Target, an AsnC family transcriptional regulator from Halobacteriales: MSAELDDTDRRIIDALLDNGRASASELAEQAEIATATATKRLQRLEEDGVIDGYQPEIDYGAFGYEVTAVFRLDVDGEGLETVVDDLRDAGNMVGVYEVTGSDDVVAVGKFENTEALNAQIKSVLTHPEVRSARTSIVLDTVCEYDRLPVDTEE

Starting design, an 84-residue minibinder: SGQAYRDVIAAYKLFSKKRATIEQIVAVADRYGADEDEVASMLSKNFNKRIKTASRKEKKRLSDAVGRAINELYLYAKEQAAAQ

Backbone model:
């Protein structure tokens, strides 16, 4: 993934972040360029991997995921890969991070209820290489995967 | 049983105030033959009931306490299994 991004590329991406279903014509209008230019730039951004895919934003609460929790794990170095793989394969994790500091792994999971959360805590702590865990139940998701500024000033 | 729930939650309330240990909760549960999964369920049931009417400050306290209890409960169970 390597690309030189100019102001036009940034305006196109910003317009797409505003509306992921925008047509090339709509992106062109918002970025103040010709439609043919927007089409070519968009294709290049996709080919270069700057646009790494398209996914809808989903309210997982509609599917019964009513509990969010943050896990902080202290893991022996020999077990780190296995623990990370297990978390990634669990199906409930929306983020798994190998971190510096006193913890080794931070993960964010979504669960149907506290019973499902307890099962995940038990599963993680059953792993022999996990020395300890701290679990915080999220009281409010203020924002999650919000967009970053990508446009030039203005 | 209802008595098991009441006694476990009483011990948990002391634990949440840092006046009791996870081992003391487990000892109470052992008198009723309740395992760590049953204890975790009791703690979660208590949390789910109390969180509904709690203030923001109380919600934070309840979340911190139950999270710590569940983590310590399963860690303790793991350590007991490893000691055998």

The site on the target comprised a helix running from Thr114 to Leu125, the loop after it, and a strand bearing Ala133 to Ile137, with Leu139 just beyond. The binder's third helix lay against the target helix, while its fourth reached across helix, loop and strand. All structures and binding outcomes described here were computed, and none was measured. Each step applied one or two swaps to the template, meaning the best design up to that point.

## Step 1: Position 74

With phenylalanine in place of Tyr74, the design was predicted to be an inferior binder. On the fourth helix, tyrosine had rested against target Asn118 and Lys122, and phenylalanine added Ile121 and Leu125. However, binder Asn71 lost its hydrogen bond to target Thr135 and its contact with Arg134, which may have outweighed the extra nonpolar packing. Tyrosine stayed.

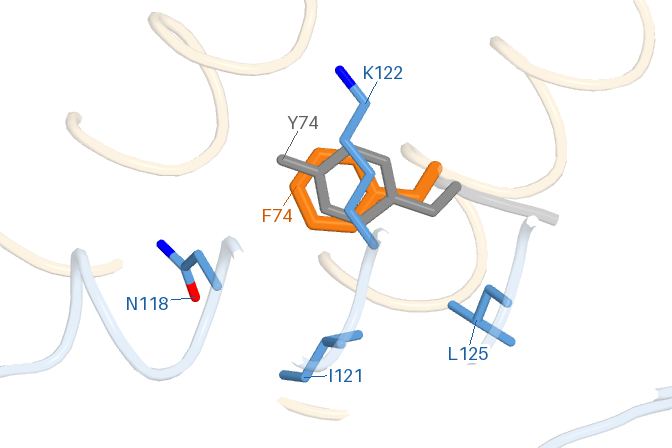
Phenylalanine (orange) in place of Tyr74 (gray), with target Asn118, Ile121, Lys122 and Leu125 in blue. Here and below, any dashes link polar atoms that lie close in one sampled model; the text goes by what most predictions agree on, which may be fewer bonds.

## Step 2: Positions 59 and 74

Once arginine stood in place of Lys59 and phenylalanine in place of Tyr74, the binder was modelled to bind more loosely. Arginine, on the fourth helix, met target Leu139 just as lysine had. Binder Asn71 again lost its hold on target Arg134 and Thr135, suggesting the same cost as with phenylalanine alone. Neither swap was kept.

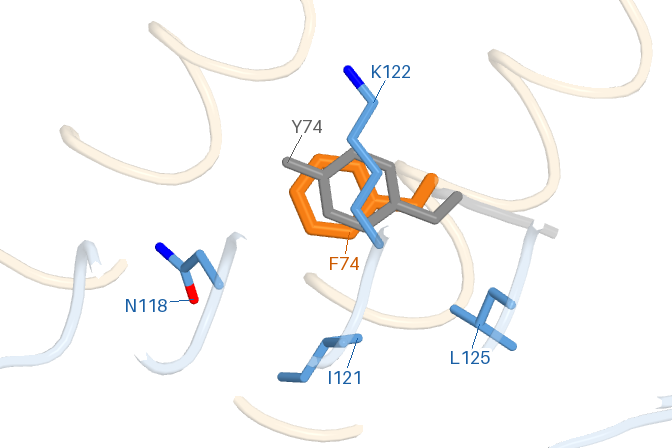
Phenylalanine in place of Tyr74, beside target Asn118, Ile121, Lys122 and Leu125.

## Step 3: Positions 36 and 44

Threonine in place of Glu36 and histidine in place of Ser44 made the binder stick far less tightly in the prediction. On the third helix, glutamate had only grazed target Lys122, whereas serine had hydrogen-bonded to Asn118. The variant could not be placed reliably, so crowding by the histidine ring was only a possible cause. Both swaps were dropped.

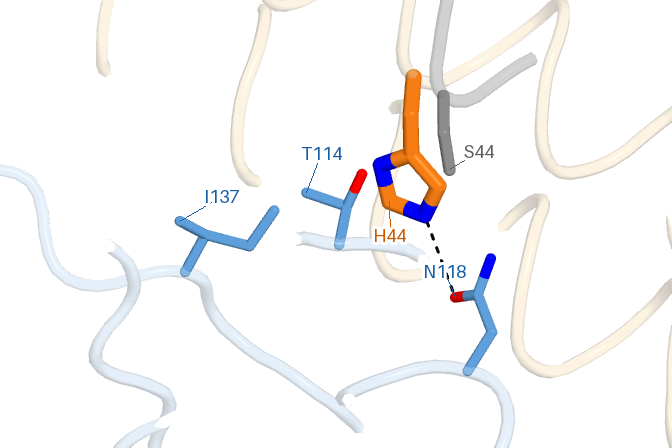
Histidine in place of Ser44, with target Thr114, Asn118 and Ile137.

## Step 4: Position 78

With arginine in place of Lys78, the design proved a superior binder in the model and became the template. From the fourth helix, both side chains hydrogen-bonded to the target backbone at Leu125, His127 and Val130. Arginine's broad guanidinium group may have met the carbonyl oxygens at this helix end with better geometry. Binder Asn71 also gained packing against target Ala133.

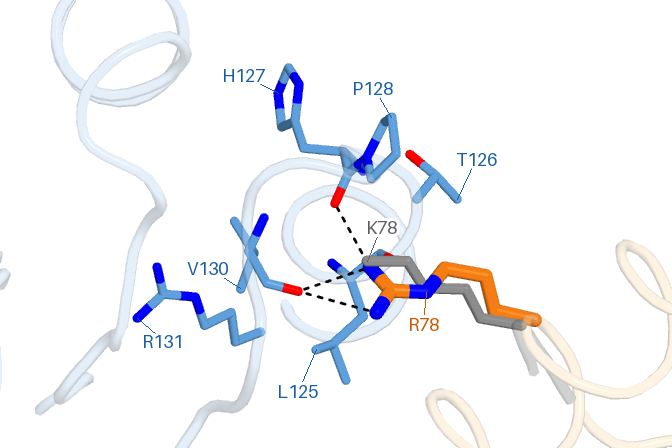
Arginine in place of Lys78, with target Leu125, Thr126, His127, Pro128, Val130 and Arg131.

## Step 5: Positions 37 and 71

Once it carried tyrosine in place of Asp37 and aspartate in place of Asn71, the binder was predicted to bind far more loosely. Asp37, on the third helix, had formed a salt bridge with target Lys122, and Asn71, on the fourth, had hydrogen-bonded to the target strand. No dependable complex emerged. Losing the salt bridge was a plausible cause, though this pair could not separate the effects. The template stood.

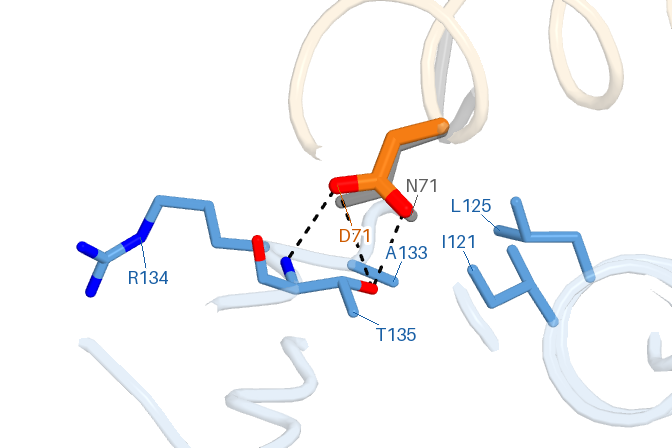
Aspartate in place of Asn71, with target Ile121, Leu125, Ala133, Arg134 and Thr135.

## Step 6: Positions 71 and 78

Put simply, aspartate in place of Asn71 and lysine in place of Arg78 left predicted binding about as before. Aspartate traded a hydrogen bond to the backbone of target Ala133 for one to the backbone of Thr135, while lysine kept the bonds to the loop. Since lysine had earlier trailed arginine, aspartate may have made up the difference. The template kept Asn71 and Arg78.

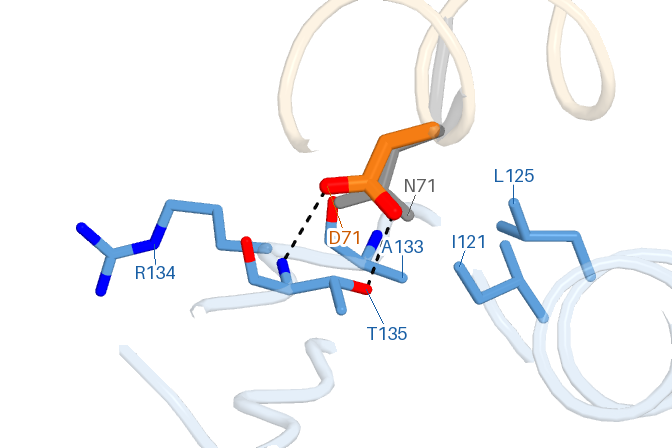
Aspartate in place of Asn71, near target Ile121, Leu125, Ala133, Arg134 and Thr135.

## Step 7: Position 37

With glutamine in place of Asp37, the design was computed to be a far inferior binder. Glutamine still touched target Lys122 but, being neutral, could not form the salt bridge. This single swap pointed to negative charge as the useful feature here, and aspartate stayed.

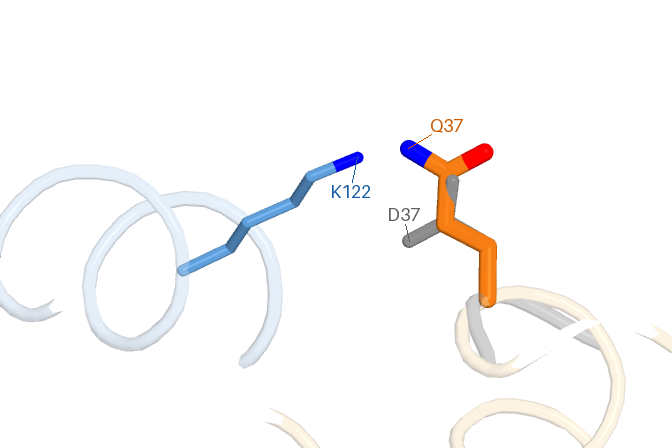
Glutamine in place of Asp37, with target Lys122.

## Step 8: Position 70

Once leucine stood in place of Ile70, the binder was expected to bind much as before. Both isomers lay against target Asn118 and Ile121, so this fourth-helix position seemed to tolerate either branching pattern. Binder Tyr74 gained contact with target Ile121 to no clear benefit, and the template retained isoleucine.

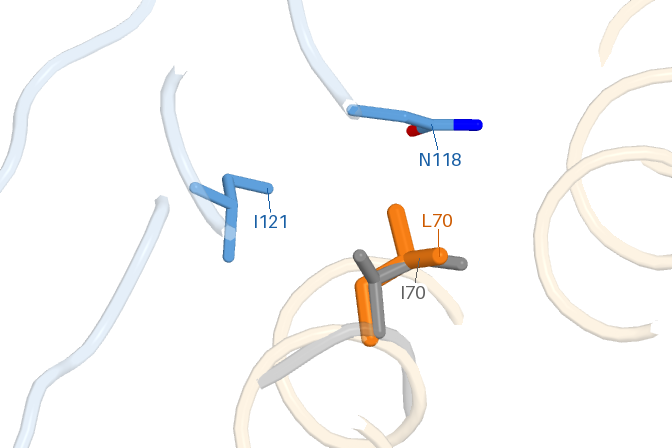
Leucine in place of Ile70, with target Asn118 and Ile121.

## Step 9: Positions 44 and 67

Glutamine in place of both Ser44 and Gly67 made the modelled binder stick far less tightly. Gln44 touched target Thr114 but gave up the hydrogen bond to Asn118, while Gln67 reached Thr135 and Ile137 where glycine had scarcely met the strand. Binder Ala40, Phe47 and Asn48 lost their respective contacts with target Asn118, Ile137 and Thr114, as though the added bulk had displaced the third helix. Neither swap was kept.

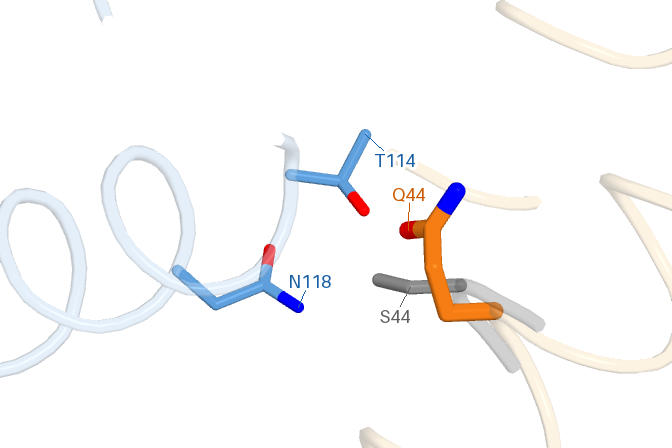
Glutamine in place of Ser44, with target Thr114 and Asn118.

## Step 10: Position 37

With glutamate in place of Asp37, the design was predicted to be an inferior binder, though the loss was smaller than with glutamine. The salt bridge to target Lys122 survived, so the contacts did not explain the decline. A longer, more flexible side chain may have cost more to hold still. Aspartate remained.

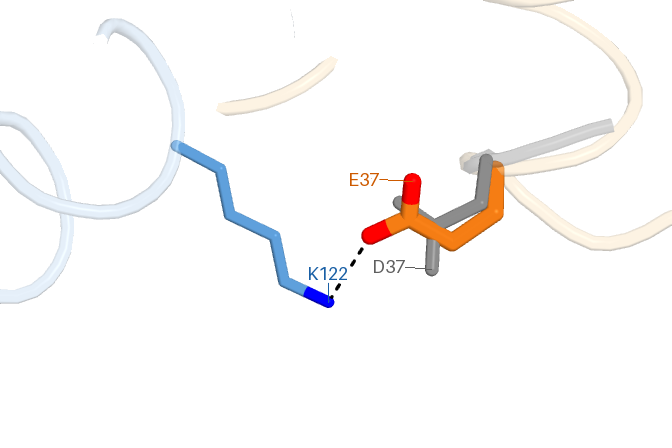
Glutamate in place of Asp37, with target Lys122.

## Step 11: Positions 44 and 48

Once given glutamine in place of Ser44 and tyrosine in place of Asn48, the binder was computed to bind more loosely. This time Gln44 hydrogen-bonded to target Asn118, but the backbone of binder Ala40 again lost its bond to that residue. Tyr48 leaned on target Thr114 without asparagine's hydrogen bond. Larger side chains seemed to disturb this polar network, and the template was unchanged.

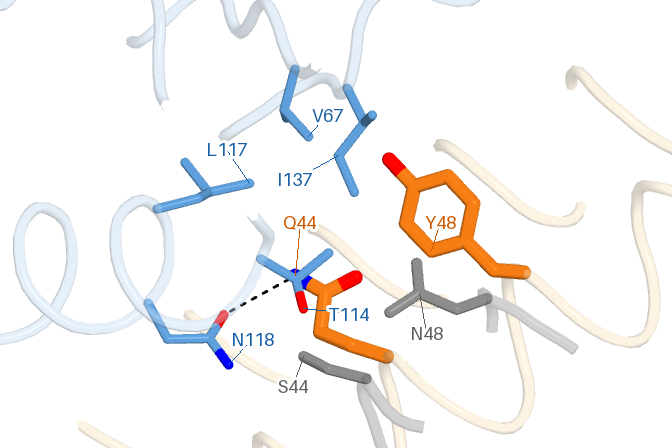
Glutamine in place of Ser44 and tyrosine in place of Asn48, with target Val67, Thr114, Leu117, Asn118 and Ile137.

## Step 12: Position 78

Put simply, leucine in place of Arg78 made predicted binding far weaker, and no trustworthy arrangement of the complex was found. Leucine's side chain had no donors for the target backbone at Leu125, His127 and Val130, which probably removed an anchor. Arginine stayed.

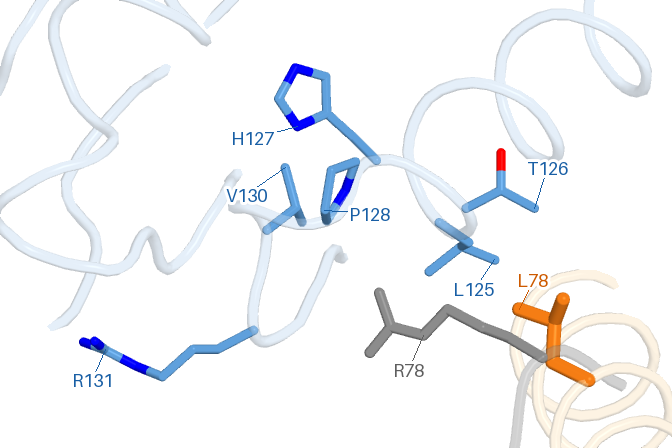
Leucine in place of Arg78, with target Leu125, Thr126, His127, Pro128, Val130 and Arg131.

## Step 13: Positions 40 and 66

With leucine in place of Ala40 and methionine in place of Val66, the design was modelled as an inferior binder. Methionine, on the fourth helix, settled against target Ile137, which valine had only brushed. Yet Leu40 lost the backbone hydrogen bond to target Asn118, and binder Asn71 lost its bond to target Thr135. These losses may have outweighed the packing, and both swaps were set aside.

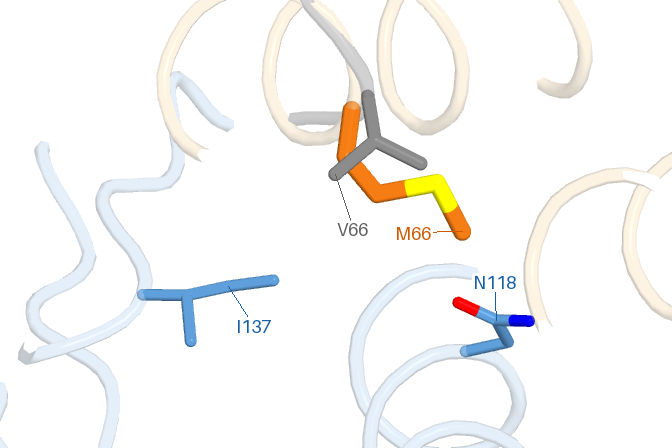
Methionine in place of Val66, with target Asn118 and Ile137.

## Step 14: Position 78

Once tryptophan stood in place of Arg78, the binder was expected to bind far more loosely. Its position on the target became uncertain. A rigid, neutral indole presumably could not reproduce the backbone hydrogen bonds that arginine and lysine had made to the target loop. The template held.

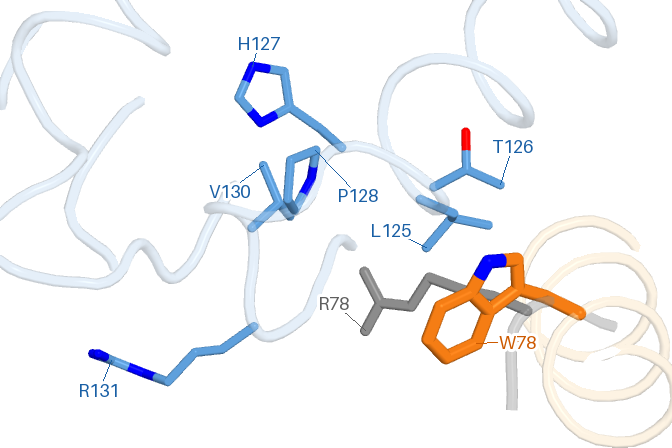
Tryptophan in place of Arg78, with target Leu125, Thr126, His127, Pro128, Val130 and Arg131.

## Step 15: Positions 40 and 59

Tyrosine in place of both Ala40 and Lys59 made the binder stick far less tightly in the model, with no reliable docked structure. Alanine had sat close enough for its backbone to bond to target Asn118, and lysine had rested on Leu139. A ring at position 40 may have blocked that close approach, though neither swap was tested alone. Both were dropped.

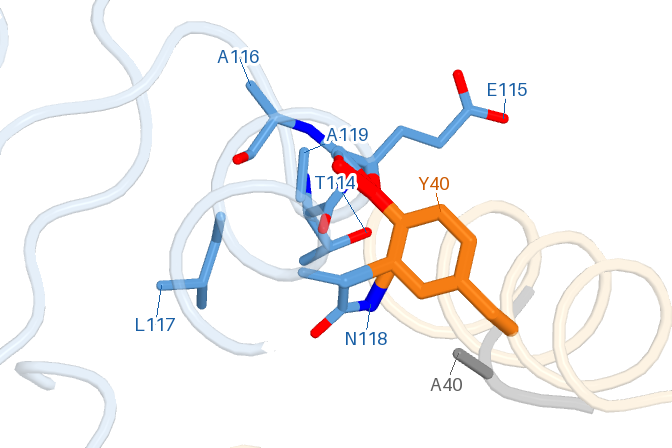
Tyrosine in place of Ala40, with target Thr114 through Ala119.

## Step 16: Position 37

With tryptophan in place of Asp37, the design was predicted to be a far inferior binder and could not be positioned with confidence. Like glutamine and tyrosine, tryptophan offered no charge to target Lys122, and its bulk may have added to the penalty. Aspartate was retained.

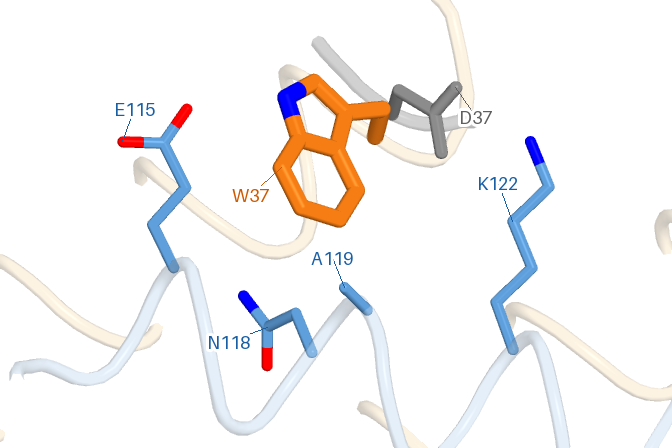
Tryptophan in place of Asp37, with target Glu115, Asn118, Ala119 and Lys122.

## Step 17: Positions 71 and 75

Once it carried histidine in place of Asn71 and isoleucine in place of Leu75, the binder was computed to bind far more loosely. Asparagine had hydrogen-bonded to target Ala133 and Thr135, while leucine had lightly touched Leu125 and Arg131. Without a credible structure, the cause stayed open: histidine may have fitted the strand poorly, or beta-branched isoleucine may have strained the fourth helix. Neither was kept.

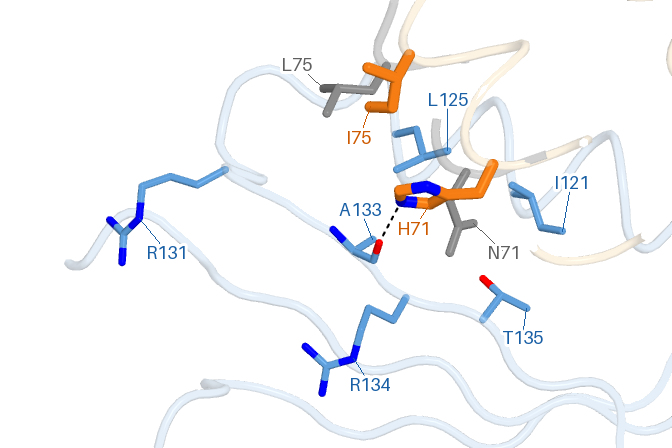
Histidine in place of Asn71 and isoleucine in place of Leu75, with target Ile121, Leu125, Arg131, Ala133, Arg134 and Thr135.

## Step 18: Positions 66 and 71

Tyrosine in place of Val66 and aspartate in place of Asn71 made the binder stick more tightly in the prediction, and both entered the template. Where valine had hardly reached target Ile137, tyrosine covered Thr114 and Ile137 and hydrogen-bonded to Asn118. Aspartate again exchanged the backbone bond to target Ala133 for one to Thr135, placing its charge near Arg134. Binder Ser44 also gained a hydrogen bond to target Thr114. Either swap, or both, could have supplied the gain.

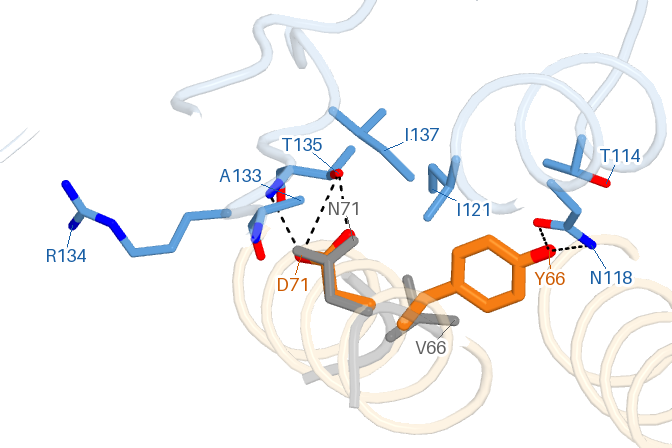
Tyrosine in place of Val66 and aspartate in place of Asn71, with target Thr114, Asn118, Ile121, Ala133, Arg134, Thr135 and Ile137.

## The design and its site

The best design overall carried Tyr66, Asp71 and Arg78, and was predicted to bind far better than the start, with a confidently modelled interface.

Its sequence: SGQAYRDVIAAYKLFSKKRATIEQIVAVADRYGADEDEVASMLSKNFNKRIKTASRKEKKRLSDAYGRAIDELYLYAREQAAAQ

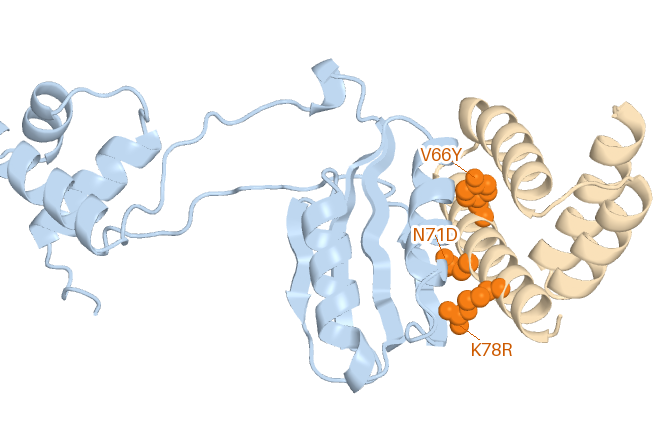
The whole complex, with the target pale blue, the binder pale orange and the side chains that differ from the start as orange spheres.

The predictions favored two charged anchors on the binder: a short acid at position 37 for target Lys122, and a long, basic hydrogen-bond donor at 78, preferably arginine, for the target loop backbone. Between them they favored tyrosine over phenylalanine at 74 and accepted isoleucine or leucine at 70. They also favored the pairing of Tyr66, spanning the target's helix and strand, with Asp71, bonded to target Thr135.

Facing target Thr114 and Asn118, the predictions preferred the binder's compact Ala40, Ser44 and Asn48, although larger residues there were tried only in paired swaps. They argued against adding bulk along that face, and most clearly against removing the charge at 37 or putting a hydrophobic side chain at 78.